Substitutions in a nanobody against an HTH gntR-type domain-containing protein

The target is an HTH gntR-type domain-containing protein: MVIQMVTWNDTQPIFIQIRQRIIDLILSGGVDGENPLPSVRQISAELAVNPLTVSKSYQSLVELGVVEKRRGLGMFLSKDARIILLKHERNKFLNEDWPRIHSQIKSLDLDLKDLLQGSLKNAPTKNGPSKKTSKNGKTSK

The starting binder is a 115-residue nanobody: QLQLVESGGGLVQAGGSMRLSCAASRNIIFILMGWHRQAPGKQRELVAKIIVGGIDYADSVKGRFTISRDNTKNTVYLQMNSLKVEDTAVYYCAAYDFVLRRDYWGQGTQVTVSS

The two are predicted to dock like this:
Amino acid sequence: MVIQMVTWNDTQPIFIQIRQRIIDLILSGGVDGENPLPSVRQISAELAVNPLTVSKSYQSLVELGVVEKRRGLGMFLSKDARIILLKHERNKFLNEDWPRIHSQIKSLDLDLKDLLQGSLKNAPTKNGPSKKTSKNGKTSK
Amino acid sequence: QLQLVESGGGLVQAGGSMRLSCAASRNIIFILMGWHRQAPGKQRELVAKIIVGGIDYADSVKGRFTISRDNTKNTVYLQMNSLKVEDTAVYYCAAYDFVLRRDYWGQGTQVTVSS
Repeated sequence: MVIQMVTWNDTQPIFIQIRQRIIDLILSGGVDGENPLPSVRQISAELAVNPLTVSKSYQSLVELGVVEKRRGLGMFLSKDARIILLKHERNKFLNEDWPRIHSQIKSLDLDLKDLLQGSLKNAPTKNGPSKKTSKNGKTSK
Repeated sequence: QLQLVESGGGLVQAGGSMRLSCAASRNIIFILMGWHRQAPGKQRELVAKIIVGGIDYADSVKGRFTISRDNTKNTVYLQMNSLKVEDTAVYYCAAYDFVLRRDYWGQGTQVTVSS
């Protein structure tokens, strides 16, 4: 058996990247507010990272109001966590990510209309809903 | 590592029912579990997926197939009713771990629906 190493993006601190993975789990519906989130120990072991780094990721979510610590029980979703998180992630995307991406689109001389119309129609998504994946009408020959 | 073992496939007549099982080697509570299928000459397609917060189905199986899971047994089930010849495929259990950002796949089990 081969241990597969996690590859980290070296443009962001590791605790930010762990935080994003926890955000993805929350937004995908992987937790329901009645069960604890994955423990610091579990994530530390699975990602082979210092528990203090994982704790830092969780603390940033506590400060955002998305996660709460319950002594002796672990980390839980706060009331309205999903609403708070979506608002925060939407604002981050619109204010930080999209301007950078839009600038890249211009720099690479890409056509935004082409990108929107069809470049994503077959892209796999790990946490997307099951859309109508059939390309109805266009596949009959 | 997460290992997935499918069982329950075989031959069934159209209109019949079959239940597939997928046993996972560890806890799946935080894992996106699903079933995919690949018919001869076709691309693999999602059939159903399940996570704590919800269930999703391909349009072609809605109302006929039911996905469920038993976290105490680390097992996911696919109940397939009103089977059609078009449901003939190799069915794969799949898992996605959002923390590890890693896919895991079973070996697949053949389902053959005869007319």

The site takes in the target's helical stretch from Gln20 to Ser28, the loop from Gly29 to Pro38, and the helical residues Gln42, Ile43, Glu46 and Leu47, along with parts of both ends of the chain. Every structure and outcome here is computed, and none has been measured. Numbering runs sequentially along each chain, without an antibody scheme.

Each design is built on the best one so far, the baseline, and compared with it. At first that is the starting nanobody, which has no reliable placement on the target.

Following Asp56 to Leu in CDR2, the nanobody is predicted to bind more weakly. An acid gives way to a hydrophobic side chain, but neither version docks convincingly, so there are no contacts to explain the loss.

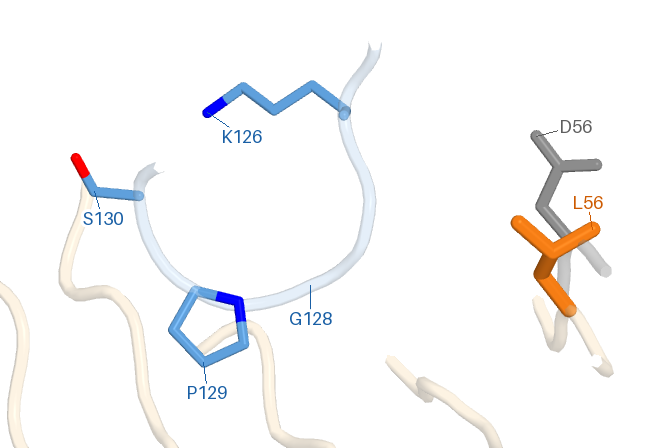
Asp56 to Leu with target Lys126, Pro129 and Ser130, showing the old side chain in gray, the new in orange and target residues in blue. Each close-up shows one of several predicted models, with close polar atoms joined by dashes; some don't hold up in repeat predictions, and the text doesn't count them.

For Arg101 to Asp in CDR3, predicted affinity falls below the baseline. The binding mode is still uncertain after this charge reversal, so we cannot attribute the drop to any particular interaction.

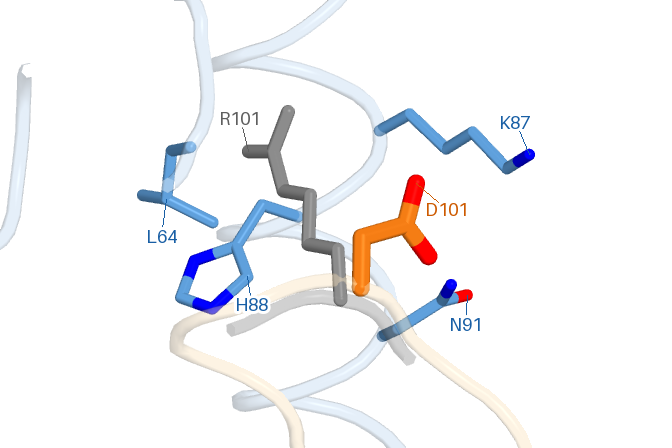
Arg101 to Asp with target Leu64, Lys87, His88 and Asn91, the old binder laid onto the new pose.

Computed against the baseline, Arg102 to Ser in CDR3 is negative for binding. Trading a long cation for a small hydroxyl again yields no interface we can interpret, and the starting sequence stays.

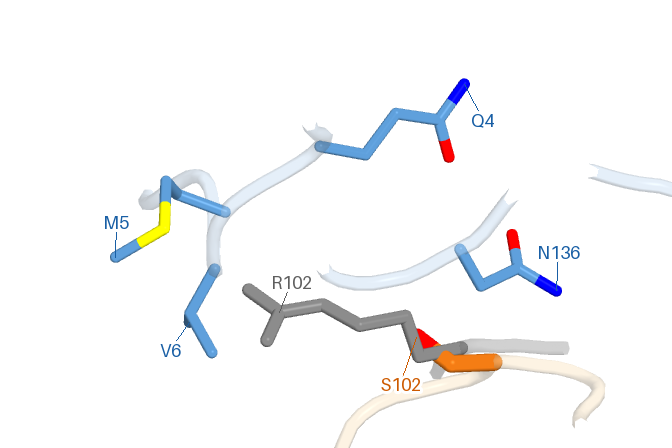
Arg102 to Ser with target Gln4, Met5 and Val6.

With Phe30 to Tyr installed in CDR1, we expect a far superior binder. The previously unplaced nanobody now has a defined pose. Tyr30 lies against target Leu25, Val31, Pro36, Leu37 and Pro38, and hydrogen-bonds to the backbone of Pro36. The ring suits this nonpolar surface, and the added hydroxyl plausibly fixes its position, since a hydrogen bond is directional. This design becomes the baseline.

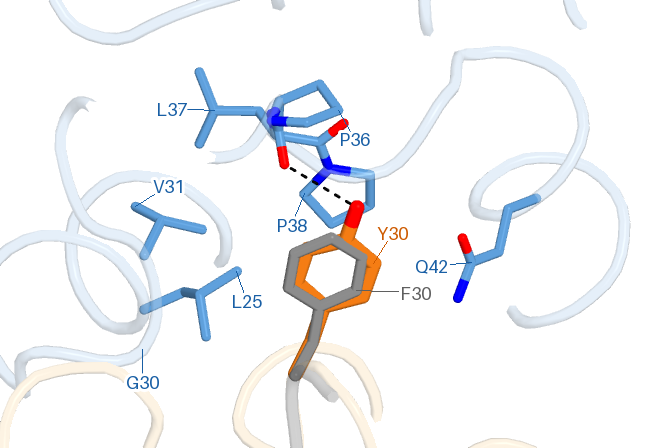
Phe30 to Tyr with target Leu25, Val31, Pro36, Leu37 and Pro38.

After Ile51 to Tyr in CDR2, modelled binding is weaker. Isoleucine rests on target Gly29 and Gly30, whereas tyrosine meets Ser28 and the nanobody shifts. Binder Tyr30 loses its Pro36 hydrogen bond and Pro38 contact, and binder Val52 leaves target Asp32. New hydrogen bonds, from Tyr30 to target Asp32 and the Asn35 backbone and from the binder's Gln1 backbone to target Glu46, apparently do not compensate. The ring may be too bulky to sit so close to the target's main chain. Ile51 stays.

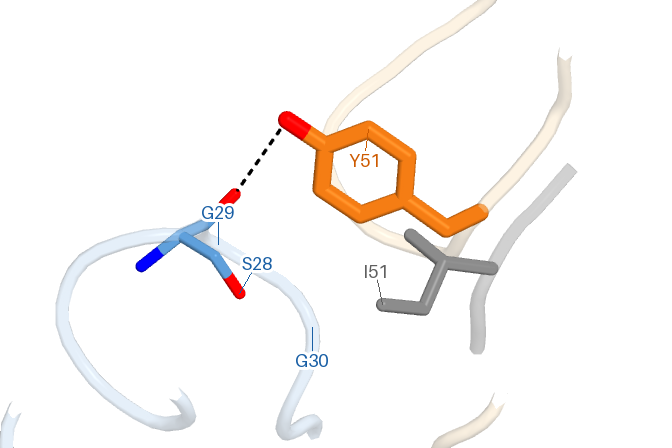
Ile51 to Tyr with target Ser28, Gly29 and Gly30.

For Tyr30 to Phe, Val99 to Leu and Arg101 to Asn together, predicted affinity is diminished. In a shifted pose, Phe30 keeps target Leu25, Leu37 and Pro38 but loses Val31 and Pro36, hydrogen bond included. In CDR3, Val99 touches target Ile43 and Leu47 while Leu99 touches Pro38 and Ile43, and both hydrogen-bond through their backbone to target Arg21. Binder Arg101 lies along Arg21 and forms a salt bridge with target Asp24, but asparagine only grazes Arg21. No single substitution can take the blame, and the set is dropped.

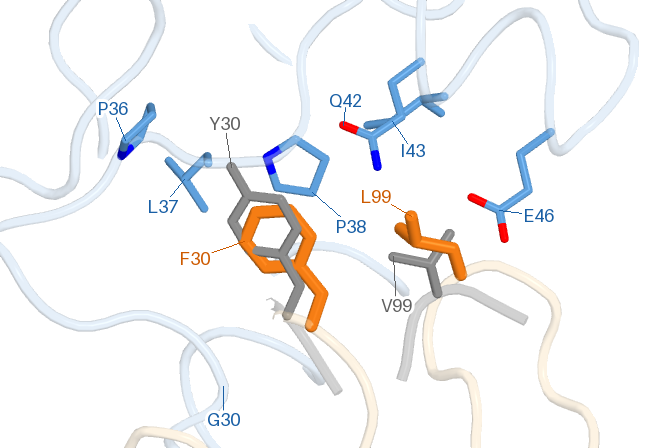
Tyr30 to Phe and Val99 to Leu with target Pro36, Leu37, Pro38, Ile43 and Glu46.

Against the Tyr30 baseline, Arg101 to Asp computes as unfavorable. An acid might seem a good partner for target Arg21, yet aspartate hardly reaches it, the Asp24 salt bridge disappears and the pose moves. Arginine's reach and pairing with Asp24 seem to outweigh the cost of a neighboring positive charge, and it stays.

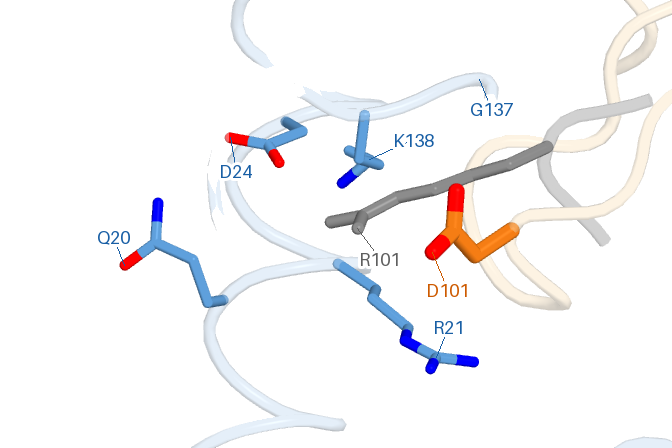
Arg101 to Asp with target Gln20, Arg21 and Asp24.

With Val99 to Glu in place, the nanobody is predicted to be a far inferior binder. It no longer docks reliably. Valine's partners are target Ile43 and Leu47, and a carboxylate pressed against them would probably shed water with little in return.

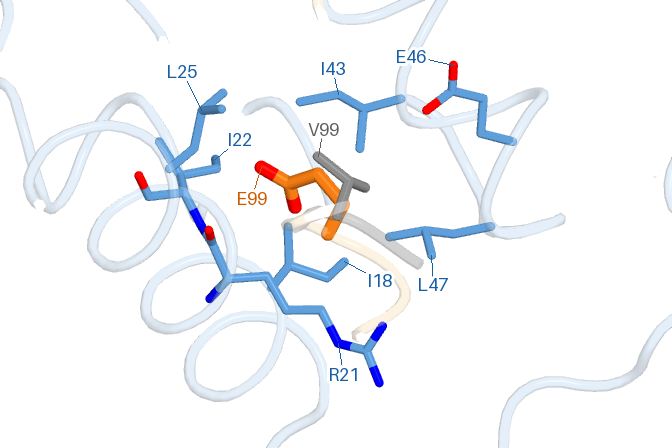
Val99 to Glu, laid onto the earlier design's pose, with target Arg21, Ile43, Glu46 and Leu47.

Following Val99 to Thr, predicted binding is much weaker. Threonine keeps the backbone hydrogen bond to target Arg21 and the Leu47 contact, but loses Ile43. It has nearly valine's shape, with a hydroxyl replacing a methyl, so such a large penalty suggests that this spot tolerates polarity poorly. The baseline keeps valine.

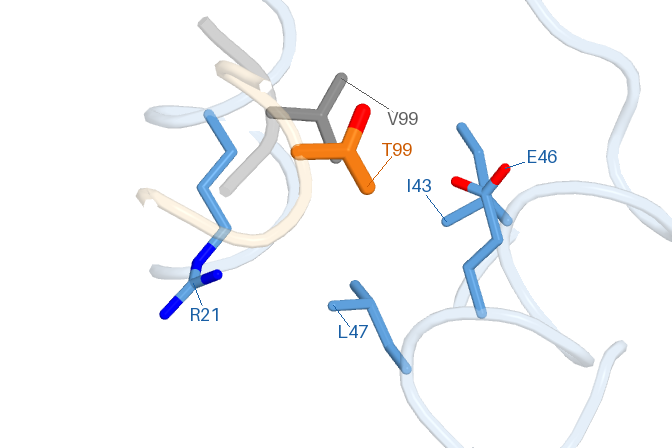
Val99 to Thr with target Arg21, Ile43, Glu46 and Leu47.

For the CDR3 combination of Tyr96 to Lys, Val99 to Leu and Arg101 to Pro, modelled affinity drops. Tyr96 leans on target Lys126, whereas lysine finds no lasting partner. The pose shifts, and Leu99 keeps its backbone hydrogen bond but lies against target Arg21 and Glu46 instead of Ile43 and Leu47. Pro101 touches Arg21 but cannot replace the salt bridge to Asp24. Any of these could contribute, and the baseline is unchanged.

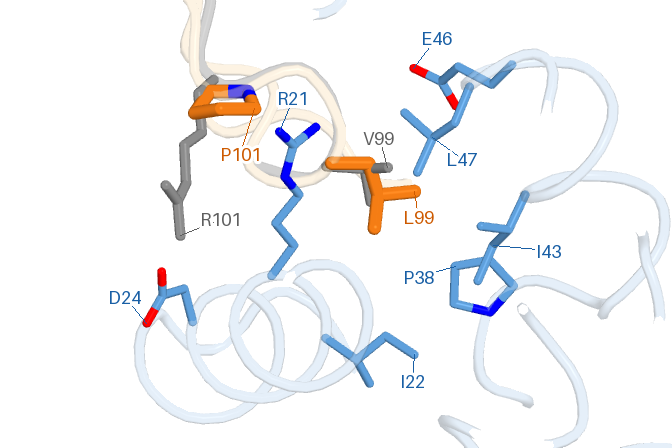
Val99 to Leu and Arg101 to Pro with target Arg21, Asp24, Ile43 and Glu46.

The computed effect of Tyr30 to Lys is negative for binding. Lysine still hydrogen-bonds to the target's Pro36 backbone and touches Leu37 and Pro38, and binder Ile51 picks up target Ser28. However, packing against Leu25, Val31 and Pro36 is lost. The hydrogen bond seems to be only part of what tyrosine offers, with its broad ring covering surface that a slender chain cannot. Tyr30 stays.

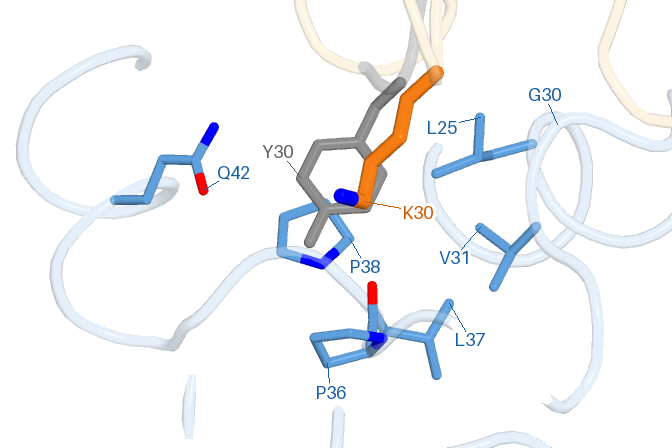
Tyr30 to Lys with target Leu25, Val31, Pro36, Leu37 and Pro38.

With Arg26 to Thr installed in CDR1, we expect a roughly equivalent binder. Arginine's salt bridge to target Glu46 goes, and threonine makes no persistent contact. That pair may be worth little, as is common when water competes for the charges. The baseline retains Arg26.

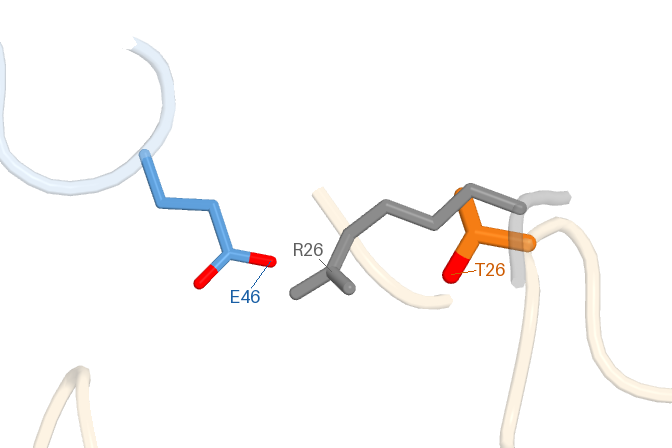
Arg26 to Thr with target Glu46.

Following Val99 to Leu alone, the nanobody is predicted to bind more strongly. The pose adjusts, preserving the backbone hydrogen bond to target Arg21 and the Ile43 contact while exchanging Leu47 for Pro38 and Glu46. Leucine remains nonpolar and reaches farther, so it probably fills the space better. This becomes the baseline, and it suggests that the earlier combinations containing Leu99 suffered from the accompanying substitutions.

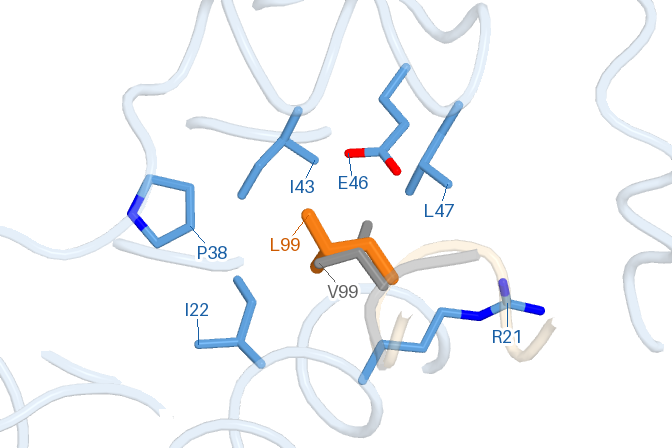
Val99 to Leu with target Arg21, Pro38, Ile43, Glu46 and Leu47.

For Arg101 to Asp on the Leu99 baseline, predicted affinity is diminished. The nanobody moves, the bridge to target Asp24 is lost, and aspartate merely brushes Arg21. The larger side chain at 99 does not appear to make arginine dispensable, and Arg101 is kept.

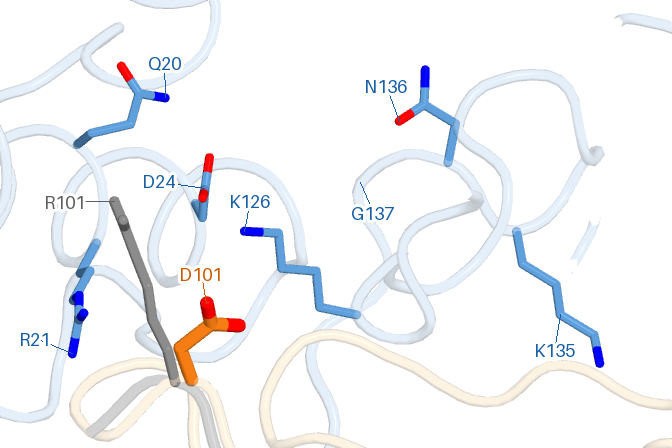
Arg101 to Asp with target Gln20, Arg21, Asp24 and Lys126.

Computed against the baseline, Val52 to Asn, Gly53 to Lys and Gly54 to Arg in CDR2 are together positive for binding. Val52 rests on target Gly30 and Asp32; asparagine keeps Gly30 and hydrogen-bonds to Asp32 and the Gly29 backbone. Lys53 trades glycine's main-chain hydrogen bond with Gly29 for salt bridges to target Asp32 and Glu34. Arg54 touches Gly29 where glycine had no stable partner, though it also approaches the positive charge of target Arg82. Elsewhere, binder Ile51 exchanges target Gly29 for Ser28, and binder Arg102 gains target Gln4. A better match to the acidic loop is a plausible explanation, but the credit belongs to the set, which is carried forward.

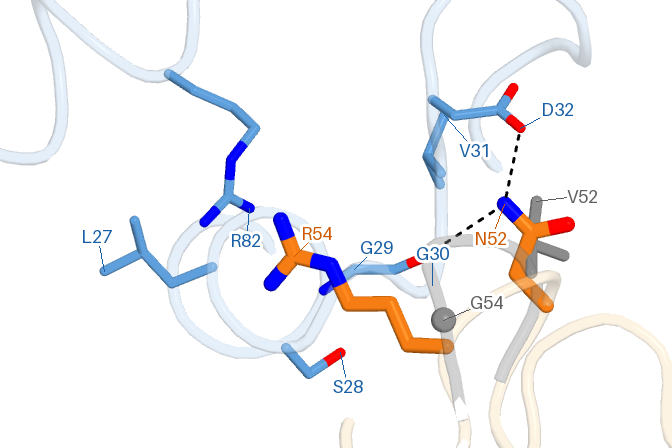
Val52 to Asn and Gly54 to Arg with target Gly29, Gly30, Asp32 and Arg82.

The best design of the series carries Tyr30, Asn52, Lys53, Arg54 and Leu99: QLQLVESGGGLVQAGGSMRLSCAASRNIIYILMGWHRQAPGKQRELVAKIINKRIDYADSVKGRFTISRDNTKNTVYLQMNSLKVEDTAVYYCAAYDFLLRRDYWGQGTQVTVSS

Its interface is modelled with confidence, and its predicted binding is far better than that of the start.

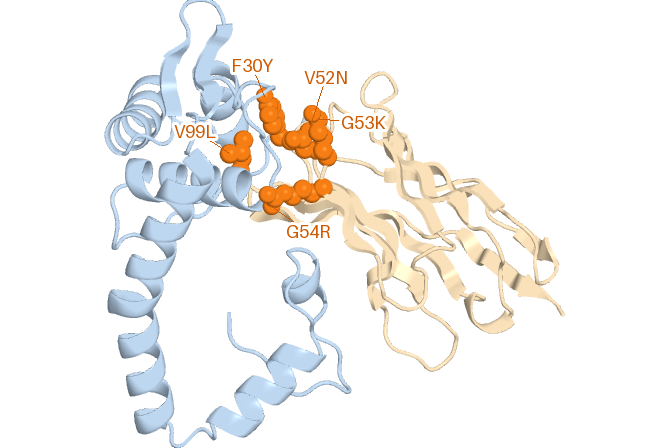
The whole final complex, with the target in pale blue, the binder in pale orange and side chains that differ from the start as orange spheres.

For this target, the predictions favor nonpolar packing bordered by matched polar contacts. At binder position 30 they prefer tyrosine, which both covers the target surface around Leu25, Val31 and Pro38 and bonds to the Pro36 backbone. At 99 they prefer a hydrophobic side chain against target Ile43, with leucine ahead of valine, and at 101 an arginine that reaches target Asp24. Binder Phe98 and Leu100 add packing, though neither is varied here. In CDR2 they favor Ile51 followed by Asn52, Lys53 and Arg54 as a group, facing the target loop that bears Asp32 and Glu34. They argue against a polar or acidic residue at 99, aspartate at 101, a bulky ring at 51, and giving up either the ring or the hydroxyl at 30.